# Nanobody design against a Virgibacillus soli SLAP domain-containing protein

Target, a SLAP domain-containing protein from Virgibacillus soli: MQKLQFEQAWDRTLSDKDRKMITALFKETSTSYNEEIHFTPVWQAKNYKGELLITVIMHNYQSEPLRIIEQPFIITYQKEKIAENIFSLPFKIDAKTSMPWTFIFPTGSFVGFEDLVEDGLASNRELRLLMKEPNRL

Starting nanobody, numbered sequentially rather than by an antibody scheme: QVQLAETGGGLVQPGGARTLSCAASESIFSFPRLGWYRQAPGKPRELVAEISMYGKTNYGDSLKGRFTISRDNAANTVNLQMNNLAPEDTALYYCNAEFYPLSDKFDYWGQGTQVTVSS

Folding the sequences together gives this model.
């Protein structure tokens, strides 16, 4: 029913350890009955440019493909917004398909608290990636 | 491992134009960021242009309008069109790709191609 799919370069490059981690998180994530689109946090990091990297599993629970075009996203830390940026992806997420992805938030996108982000697992509920409501921005 | 190979360098007269090309050993379609950097002797390496996987571009200061980055998915290349070249554009030009599949951070660089604008 719901499928886990890896983008081609991810599928070729992902270590066995990281692949098992994503697969386990996908299997633990029950279908959300009240959400059509959900992002499961997996990993957070900073790169050498000081940009925030947030890795999520993007879940499309809809019967239709999902396209992300000029979509505002926010990151929250303990429910406080700390970053906002607009993203477009050059691929669609098929219906009933989950896919891992890393979003890059540039340093100019921070509105506070970015110094609290350390590399590691994002599953502790502190950092979350959210789409701002489509069509109601 | 991704290998990047730059071509198109050489000697150019002032006011001239040149296109640099970067060929990748694997598909570049899904990399979140591809770019061109340059380094002149005695100076730090600087951003020339970058392009996101969606096609959003960013340019180094004072280079916008003269330089254009693009990607050619069919040829698996990222290209830099340079116009109105001046001696200060003389540098070694590097291709770069960034890739972040979960806990790993990959930063791939080519060997560089020299562009020399005669003074």
């Amino acid at each position: 029913m719901q499928k886990l799919q890896f983008e081609q370069a991810w599928d070729r490059t992902l270590s066995d350890k990281d692949r098992k981690m994503i697969t386990a998180l996908f299997k633990e994530t029950s279908t959300s009955y009240n959400e059509e689109i959900h992002f499961t946090p997996v990993w957070q990091a900073k790169n050498y440019k000081g940009e925030l990297l947030i890795t999520v599993i993007m879940h499309n629970y809809q019967s239709e493909p999902l396209r992300i075009i000029e979509q505002p996203f926010i990151i929250t830390y303990q429910k406080e917004k700390i970053a906002e940026n607009i993203f477009s992806l050059p691929f669609k997420i098929d219906a009933k398909t989950s896919m891992p992805w890393t979003f890059i938030f540039p340093t100019g996108s921070f509105v506070g608290f970015e110094d609290l982000v350390e590399d590691g697992l994002a599953s502790n509920r502190e950092l979350r990636l959210l789409m701002k409501e489509p069509n109601r921005l | 491992q991704v290998q990047l190979a730059e071509t198109g360098g050489g000697l150019v007269q002032p006011g001239g134009a040149r296109t640099l090309s970067c060929a990748a050993s694997e598909s570049i379609f899904s990399f979140p960021r591809l770019g061109w950097y340059r380094q002149a002797p005695g100076k730090p390496r600087e951003l020339v242009a970058e392009i996101s996987m969606y096609g959003k571009t960013n340019y180094g200061d004072s280079l916008k309008g003269r330089f254009t980055i693009s990607r050619d998915n069919a040829a698996n290349t990222v290209n830099l069109q340079m116009n109105n070249l001046a001696p200060e554009d003389t540098a070694l030009y590097y291709c770069n790709a960034e890739f972040y599949p979960l806990s790993d951070k990959f930063d791939y660089w080519g060997q560089g191609t020299q562009v020399t604008v005669s003074s």

All structures and binding outcomes here are computed predictions, and none has been measured experimentally.

## The center of CDR3

The first candidate combines Y100I and P101L in the nanobody's CDR3, and it ranks far below the starting design. Originally, Y100 hydrogen-bonds to target N47, packs against N47, L53, T102 and I104, and makes a backbone hydrogen bond to T102. Its neighbor P101 rests on target W10. The variant cannot be placed reliably, so its contacts are unknown and neither mutation can be singled out. The starting design remains the current lead.

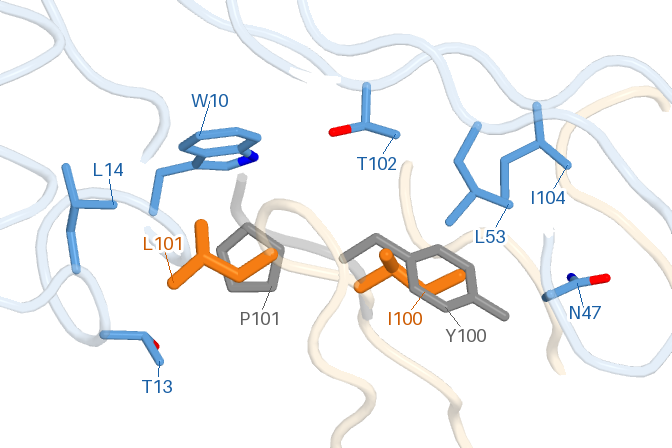
Y100I and P101L near target W10, N47, L53 and I104, with old side chains in gray, new ones in orange and target residues in blue. Throughout, dashed lines are the polar contacts of just the one model drawn; a bond that most other predictions lack is treated as absent in the text.

R33S in CDR1, together with F99L and S103D in CDR3, is predicted to be strongly deleterious. In the lead, R33 forms a salt bridge with target E51, F99 covers target A9, W10 and T13, and S103 hydrogen-bonds to target D18. The variant's binding mode is uncertain. Losing the salt bridge, shrinking the aromatic side chain and putting an acid beside D18 could each contribute.

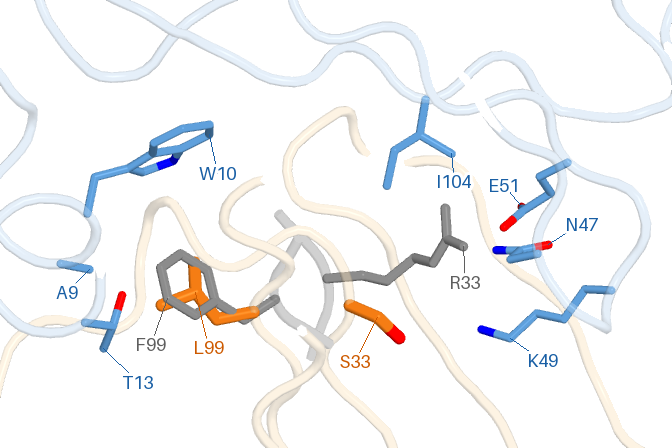
F99L and R33S with target A9, W10, T13, K49 and E51.

With the CDR3 mutations S103Y and F106H, predicted affinity is much lower, and no dependable pose emerges. The small S103 sits between target D18 and W43, where tyrosine may be too bulky. Histidine also puts a more polar ring where F106 lies against target T13. Either explanation is plausible.

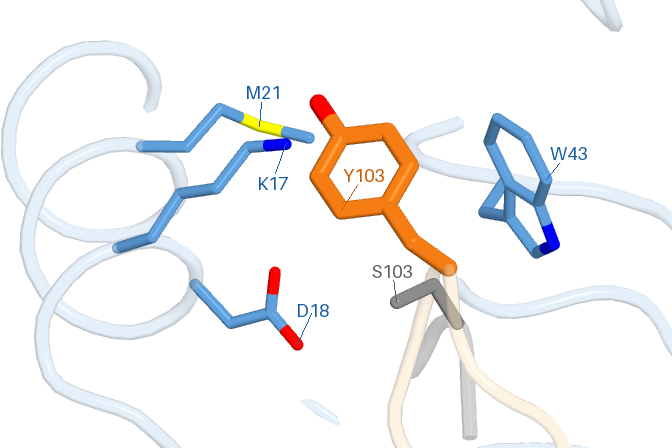
S103Y beside target K17, D18, M21 and W43.

Y100L alone is expected to hurt binding badly. Leucine stays hydrophobic but has neither the ring that spreads across target L53 and I104 nor the hydroxyl that reaches N47. The modelled complex is too uncertain to show which matters more, but a change at this position is enough to unsettle it.

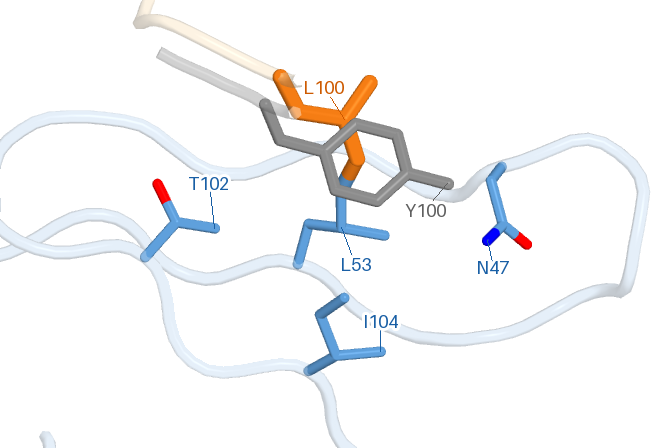
Y100L among target N47, L53, T102 and I104.

The pair P101F and L102H ranks far lower than the lead, again without a trustworthy placement. The nanobody's L102 normally nestles against target D18, I22, V42, W43 and T55, a largely nonpolar pocket that may suit histidine poorly. Phenylalanine also adds considerable bulk where P101 meets target W10.

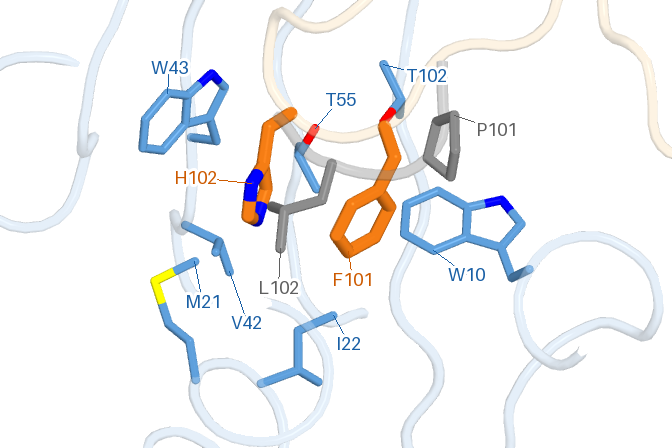
L102H and P101F, superimposed on the lead's pose, near target W10, I22, V42, W43 and T55.

## CDR1 and CDR2 alongside CDR3

A candidate carrying S27K in CDR1, Y54F in CDR2 and F99S in CDR3 is predicted to impair binding severely. In the lead, S27 only grazes target R12, and Y54 leans on target S88. Stripping the F99 ring from target A9, W10 and T13 looks like the largest chemical loss, although lysine near R12 could also be unfavorable. The variant gives no reliable structure to test either idea.

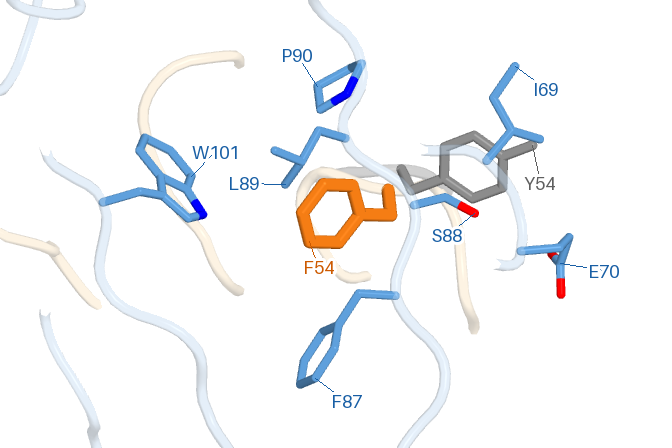
Y54F, overlaid on the lead's pose, near target F87, S88, L89 and P90.

Predicted affinity also drops sharply with S30R in CDR1 and P101K in CDR3. S30 hydrogen-bonds to target E7, so arginine might seem a natural partner for that acid, but the model finds no convincing arrangement for this candidate. One possibility is that a long, charged lysine is a poor replacement for proline against target W10.

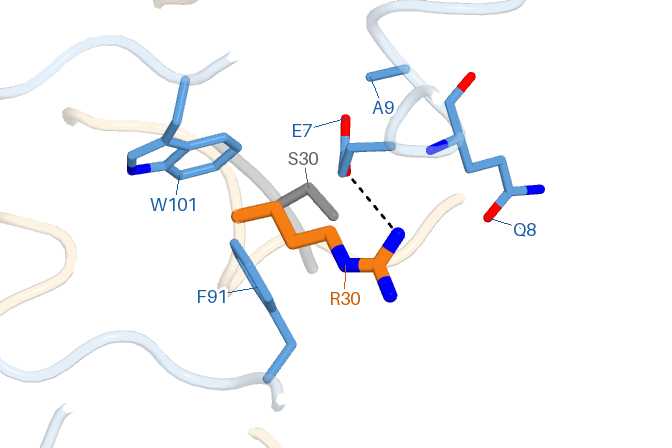
S30R near target E7, Q8, A9 and W101.

Y100F, which removes only a hydroxyl from the nanobody, is predicted to be highly deleterious. The ring remains, yet the pose becomes uncertain. Isoleucine, leucine and phenylalanine all lack the group that hydrogen-bonds to target N47, which suggests that this bond helps anchor CDR3 and that hydrophobic packing alone is insufficient.

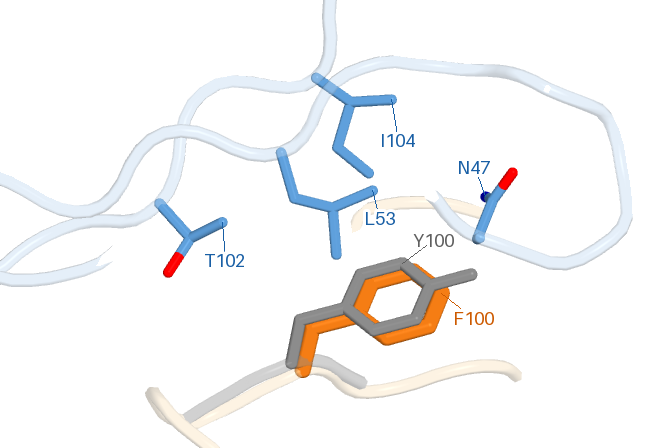
Y100F with target N47, L53, T102 and I104.

The combination of F29E in CDR1, Y54N in CDR2 and S103A in CDR3 ranks lower than the lead. The new residues still touch target P90, S88 and W43, respectively, but alanine cannot keep the serine's hydrogen bond to target D18. Elsewhere, the nanobody's Y100 stops packing on target N47, and its K105 loses both target L53 and a hydrogen bond to the target K46 backbone. CDR3 appears to loosen, though no single mutation can be blamed. None of the mutations so far is carried forward.

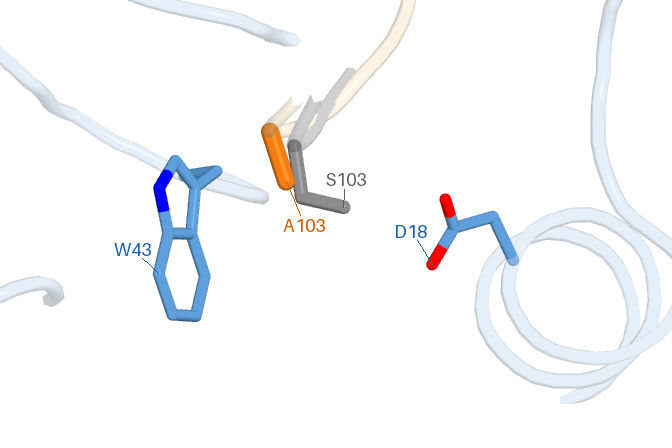
S103A next to target D18 and W43.

## The CDR3 tip and the target's P90 patch

L102I is predicted to improve binding, and this candidate becomes the current lead. Isoleucine keeps the contacts with target D18, I22 and W43, gives up V42 and T55, and reaches W10 and L14. It has the same size as leucine but branches closer to the backbone, which may fit the helical side of the pocket better in this design.

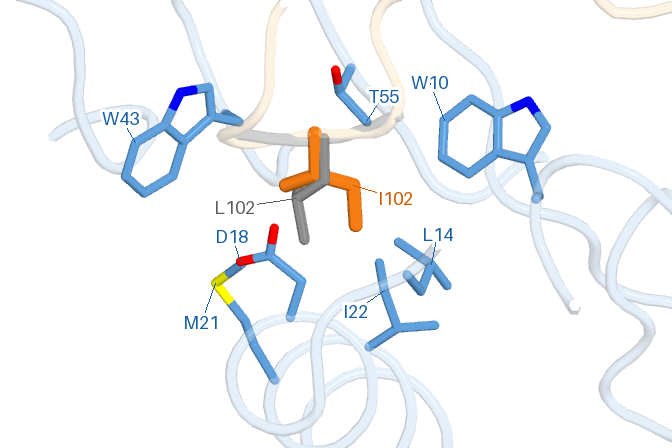
L102I among target W10, L14, D18, I22, W43 and T55.

Adding S30I in CDR1 with P101V and D104R in CDR3 is expected to help, and all are kept in the new lead. I30 trades the serine's hydrogen bond to target E7 for nonpolar packing on target P90 and W101. V101 retains target W10 and extends to T13 and L14. Where D104 sat close to the like-charged target D18, R104 makes a salt bridge with it and a hydrogen bond to target S15.

The nanobody also shifts. Its S27 meets target P90, while M53 leaves target P90 and W101, and Y54 leaves target S88. Each mutation makes chemical sense, but the gain belongs to the set. It does show that proline is not required at nanobody position 101.

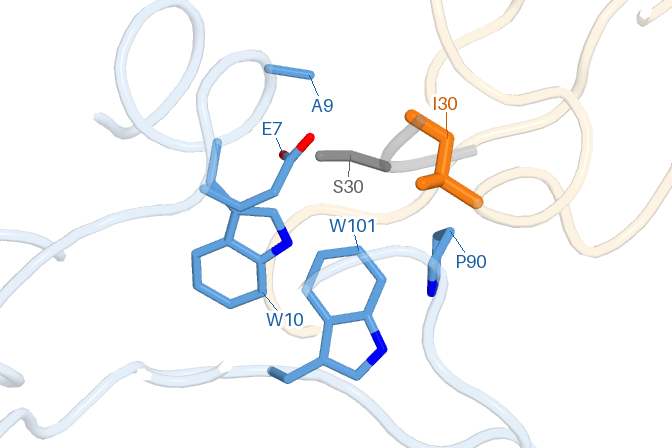
S30I with target E7, P90 and W101.

F29E with S103P ranks far below this lead. E29 still touches target P90, as the phenylalanine does. S103, which now hydrogen-bonds to target W43, gives way to a proline that only packs against it. On either side, I102 loses its backbone hydrogen bond to target T102, and R104 loses its salt bridge to target D18. Proline's constrained backbone may distort the CDR3 tip, although F29E could contribute. Neither mutation is retained.

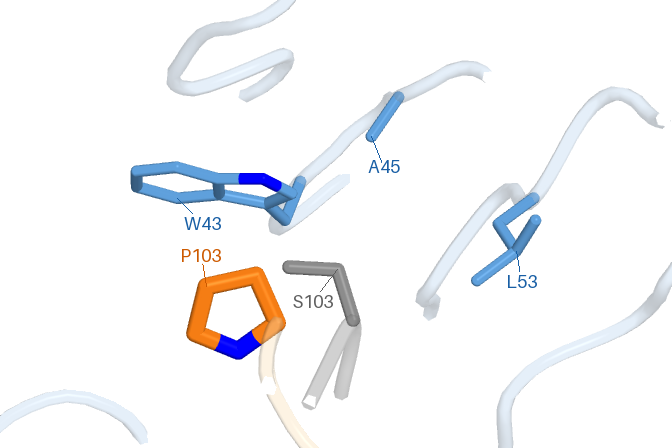
S103P near target W43, A45 and L53.

## The target's I104 edge and the CDR3 flank

Predicted affinity is higher with P32V in CDR1 and Y54D in CDR2, so both join the current lead. V32 packs on target I104, as proline does. In the shifted pose, Y54 lies against target N85 and P106 and hydrogen-bonds to the target I104 backbone, whereas D54 only brushes P106. The nanobody's E26 gains a hydrogen bond to target Q8. These contacts do not readily explain the improvement, but the tyrosine appears dispensable here.

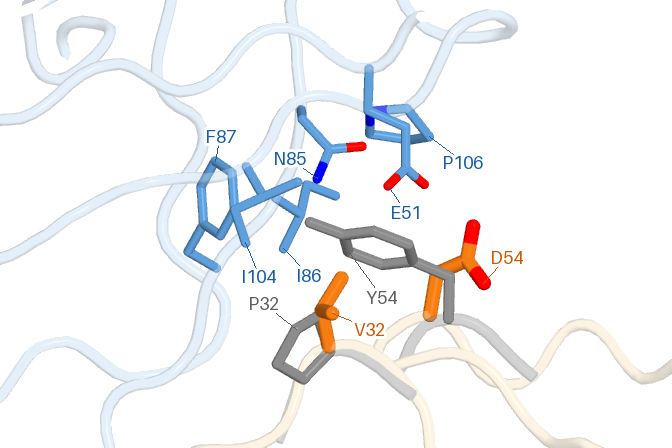
Y54D and P32V near target E51, N85, I104 and P106.

Together, F29E and L34M in CDR1 and the CDR3 reversion I102L are predicted to be neutral, leaving the lead unchanged. E29 stays on target P90, and neither leucine nor methionine at position 34 engages the target consistently. L102 exchanges target W10 and L14 for M21 while keeping D18, W43, T55 and the backbone bond to T102. Isoleucine's earlier advantage may depend on context or be offset here. F29E is tolerated in this combination, which cautions against blaming it for the earlier losses.

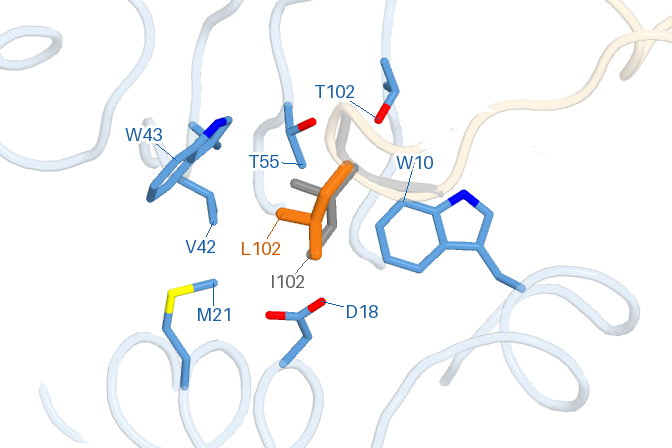
I102L with target W10, D18, M21, W43 and T55.

V32Y paired with I102L is predicted to impair binding and is not adopted. Y32 keeps target I104 and adds packing and a hydrogen bond with target E51, while L102 no longer reaches target L14. Elsewhere in CDR1, E26 loses its bond to target Q8, and both S27 and I30 come off target P90. Since I102L also appears in the neutral candidate, the bulky tyrosine displacing CDR1 is the likelier cause, though it is not tested alone.

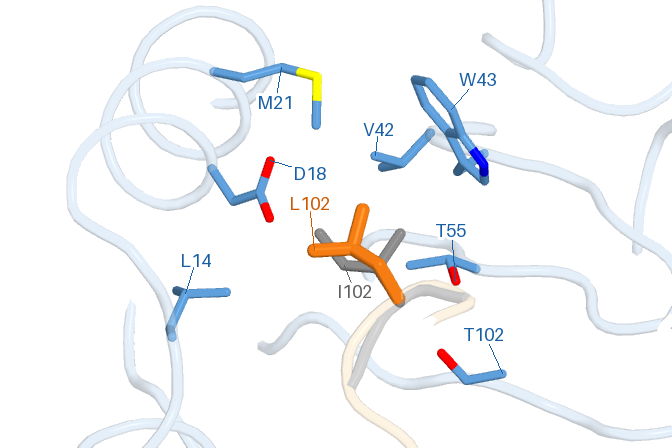
I102L beside target L14, D18, W43 and T55.

The single CDR3 mutation F106S ranks much lower, and the lead stands. F106 packs on target T13, whereas serine makes no lasting target contact, and the nanobody's E26 again loses its bond to target Q8. The effect is large for so limited a contact, so the ring may also support the shape of CDR3. The earlier candidate containing F106H is consistent with a need for a nonpolar ring.

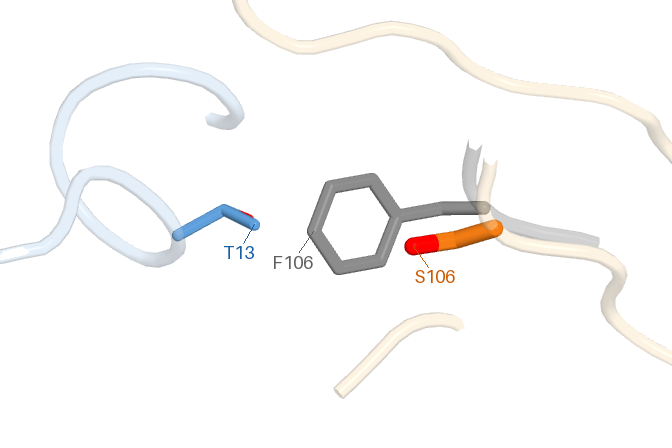
F106S opposite target T13.

## The interface as a whole

The best design carries S30I, P32V, Y54D, P101V, L102I and D104R. It ranks far above the starting nanobody, and its interface is predicted with confidence.

Final sequence: QVQLAETGGGLVQPGGARTLSCAASESIFIFVRLGWYRQAPGKPRELVAEISMDGKTNYGDSLKGRFTISRDNAANTVNLQMNNLAPEDTALYYCNAEFYVISRKFDYWGQGTQVTVSS

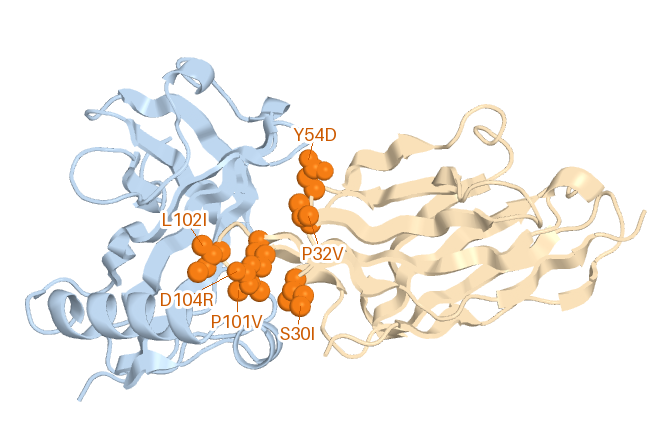
The final complex, with the target in pale blue, the nanobody in pale orange and side chains that differ from the start as orange spheres.

The predictions favor a mostly hydrophobic CDR3 held by well-placed hydrogen bonds. The clearest requirements are the nanobody's Y100, with its hydroxyl at target N47 and its ring on L53 and I104, and its F106 against target T13. Between them, V101 and I102 supply compact, branched side chains for target W10 and L14, with I102 also reaching W43 and T55. F99, on target A9 and W10, and S103, bonded to target W43, are best kept, although both are changed only alongside other mutations.

In CDR1, the favored designs put nonpolar I30 on target P90 and W101 and a modestly sized V32 on target I104. The nanobody's E26 and R33 provide complementary charges for target R12 and E51. Positions 29 and 54 appear more permissive. R104 arrives in a favorable set, but its salt bridge to target D18 is not a steady feature of the final model.

The predictions argue most firmly against removing the Y100 hydroxyl or the F106 ring. With less certainty, they disfavor large or charged residues at nanobody position 101, histidine at 102, proline at 103 and a bulky aromatic at 32.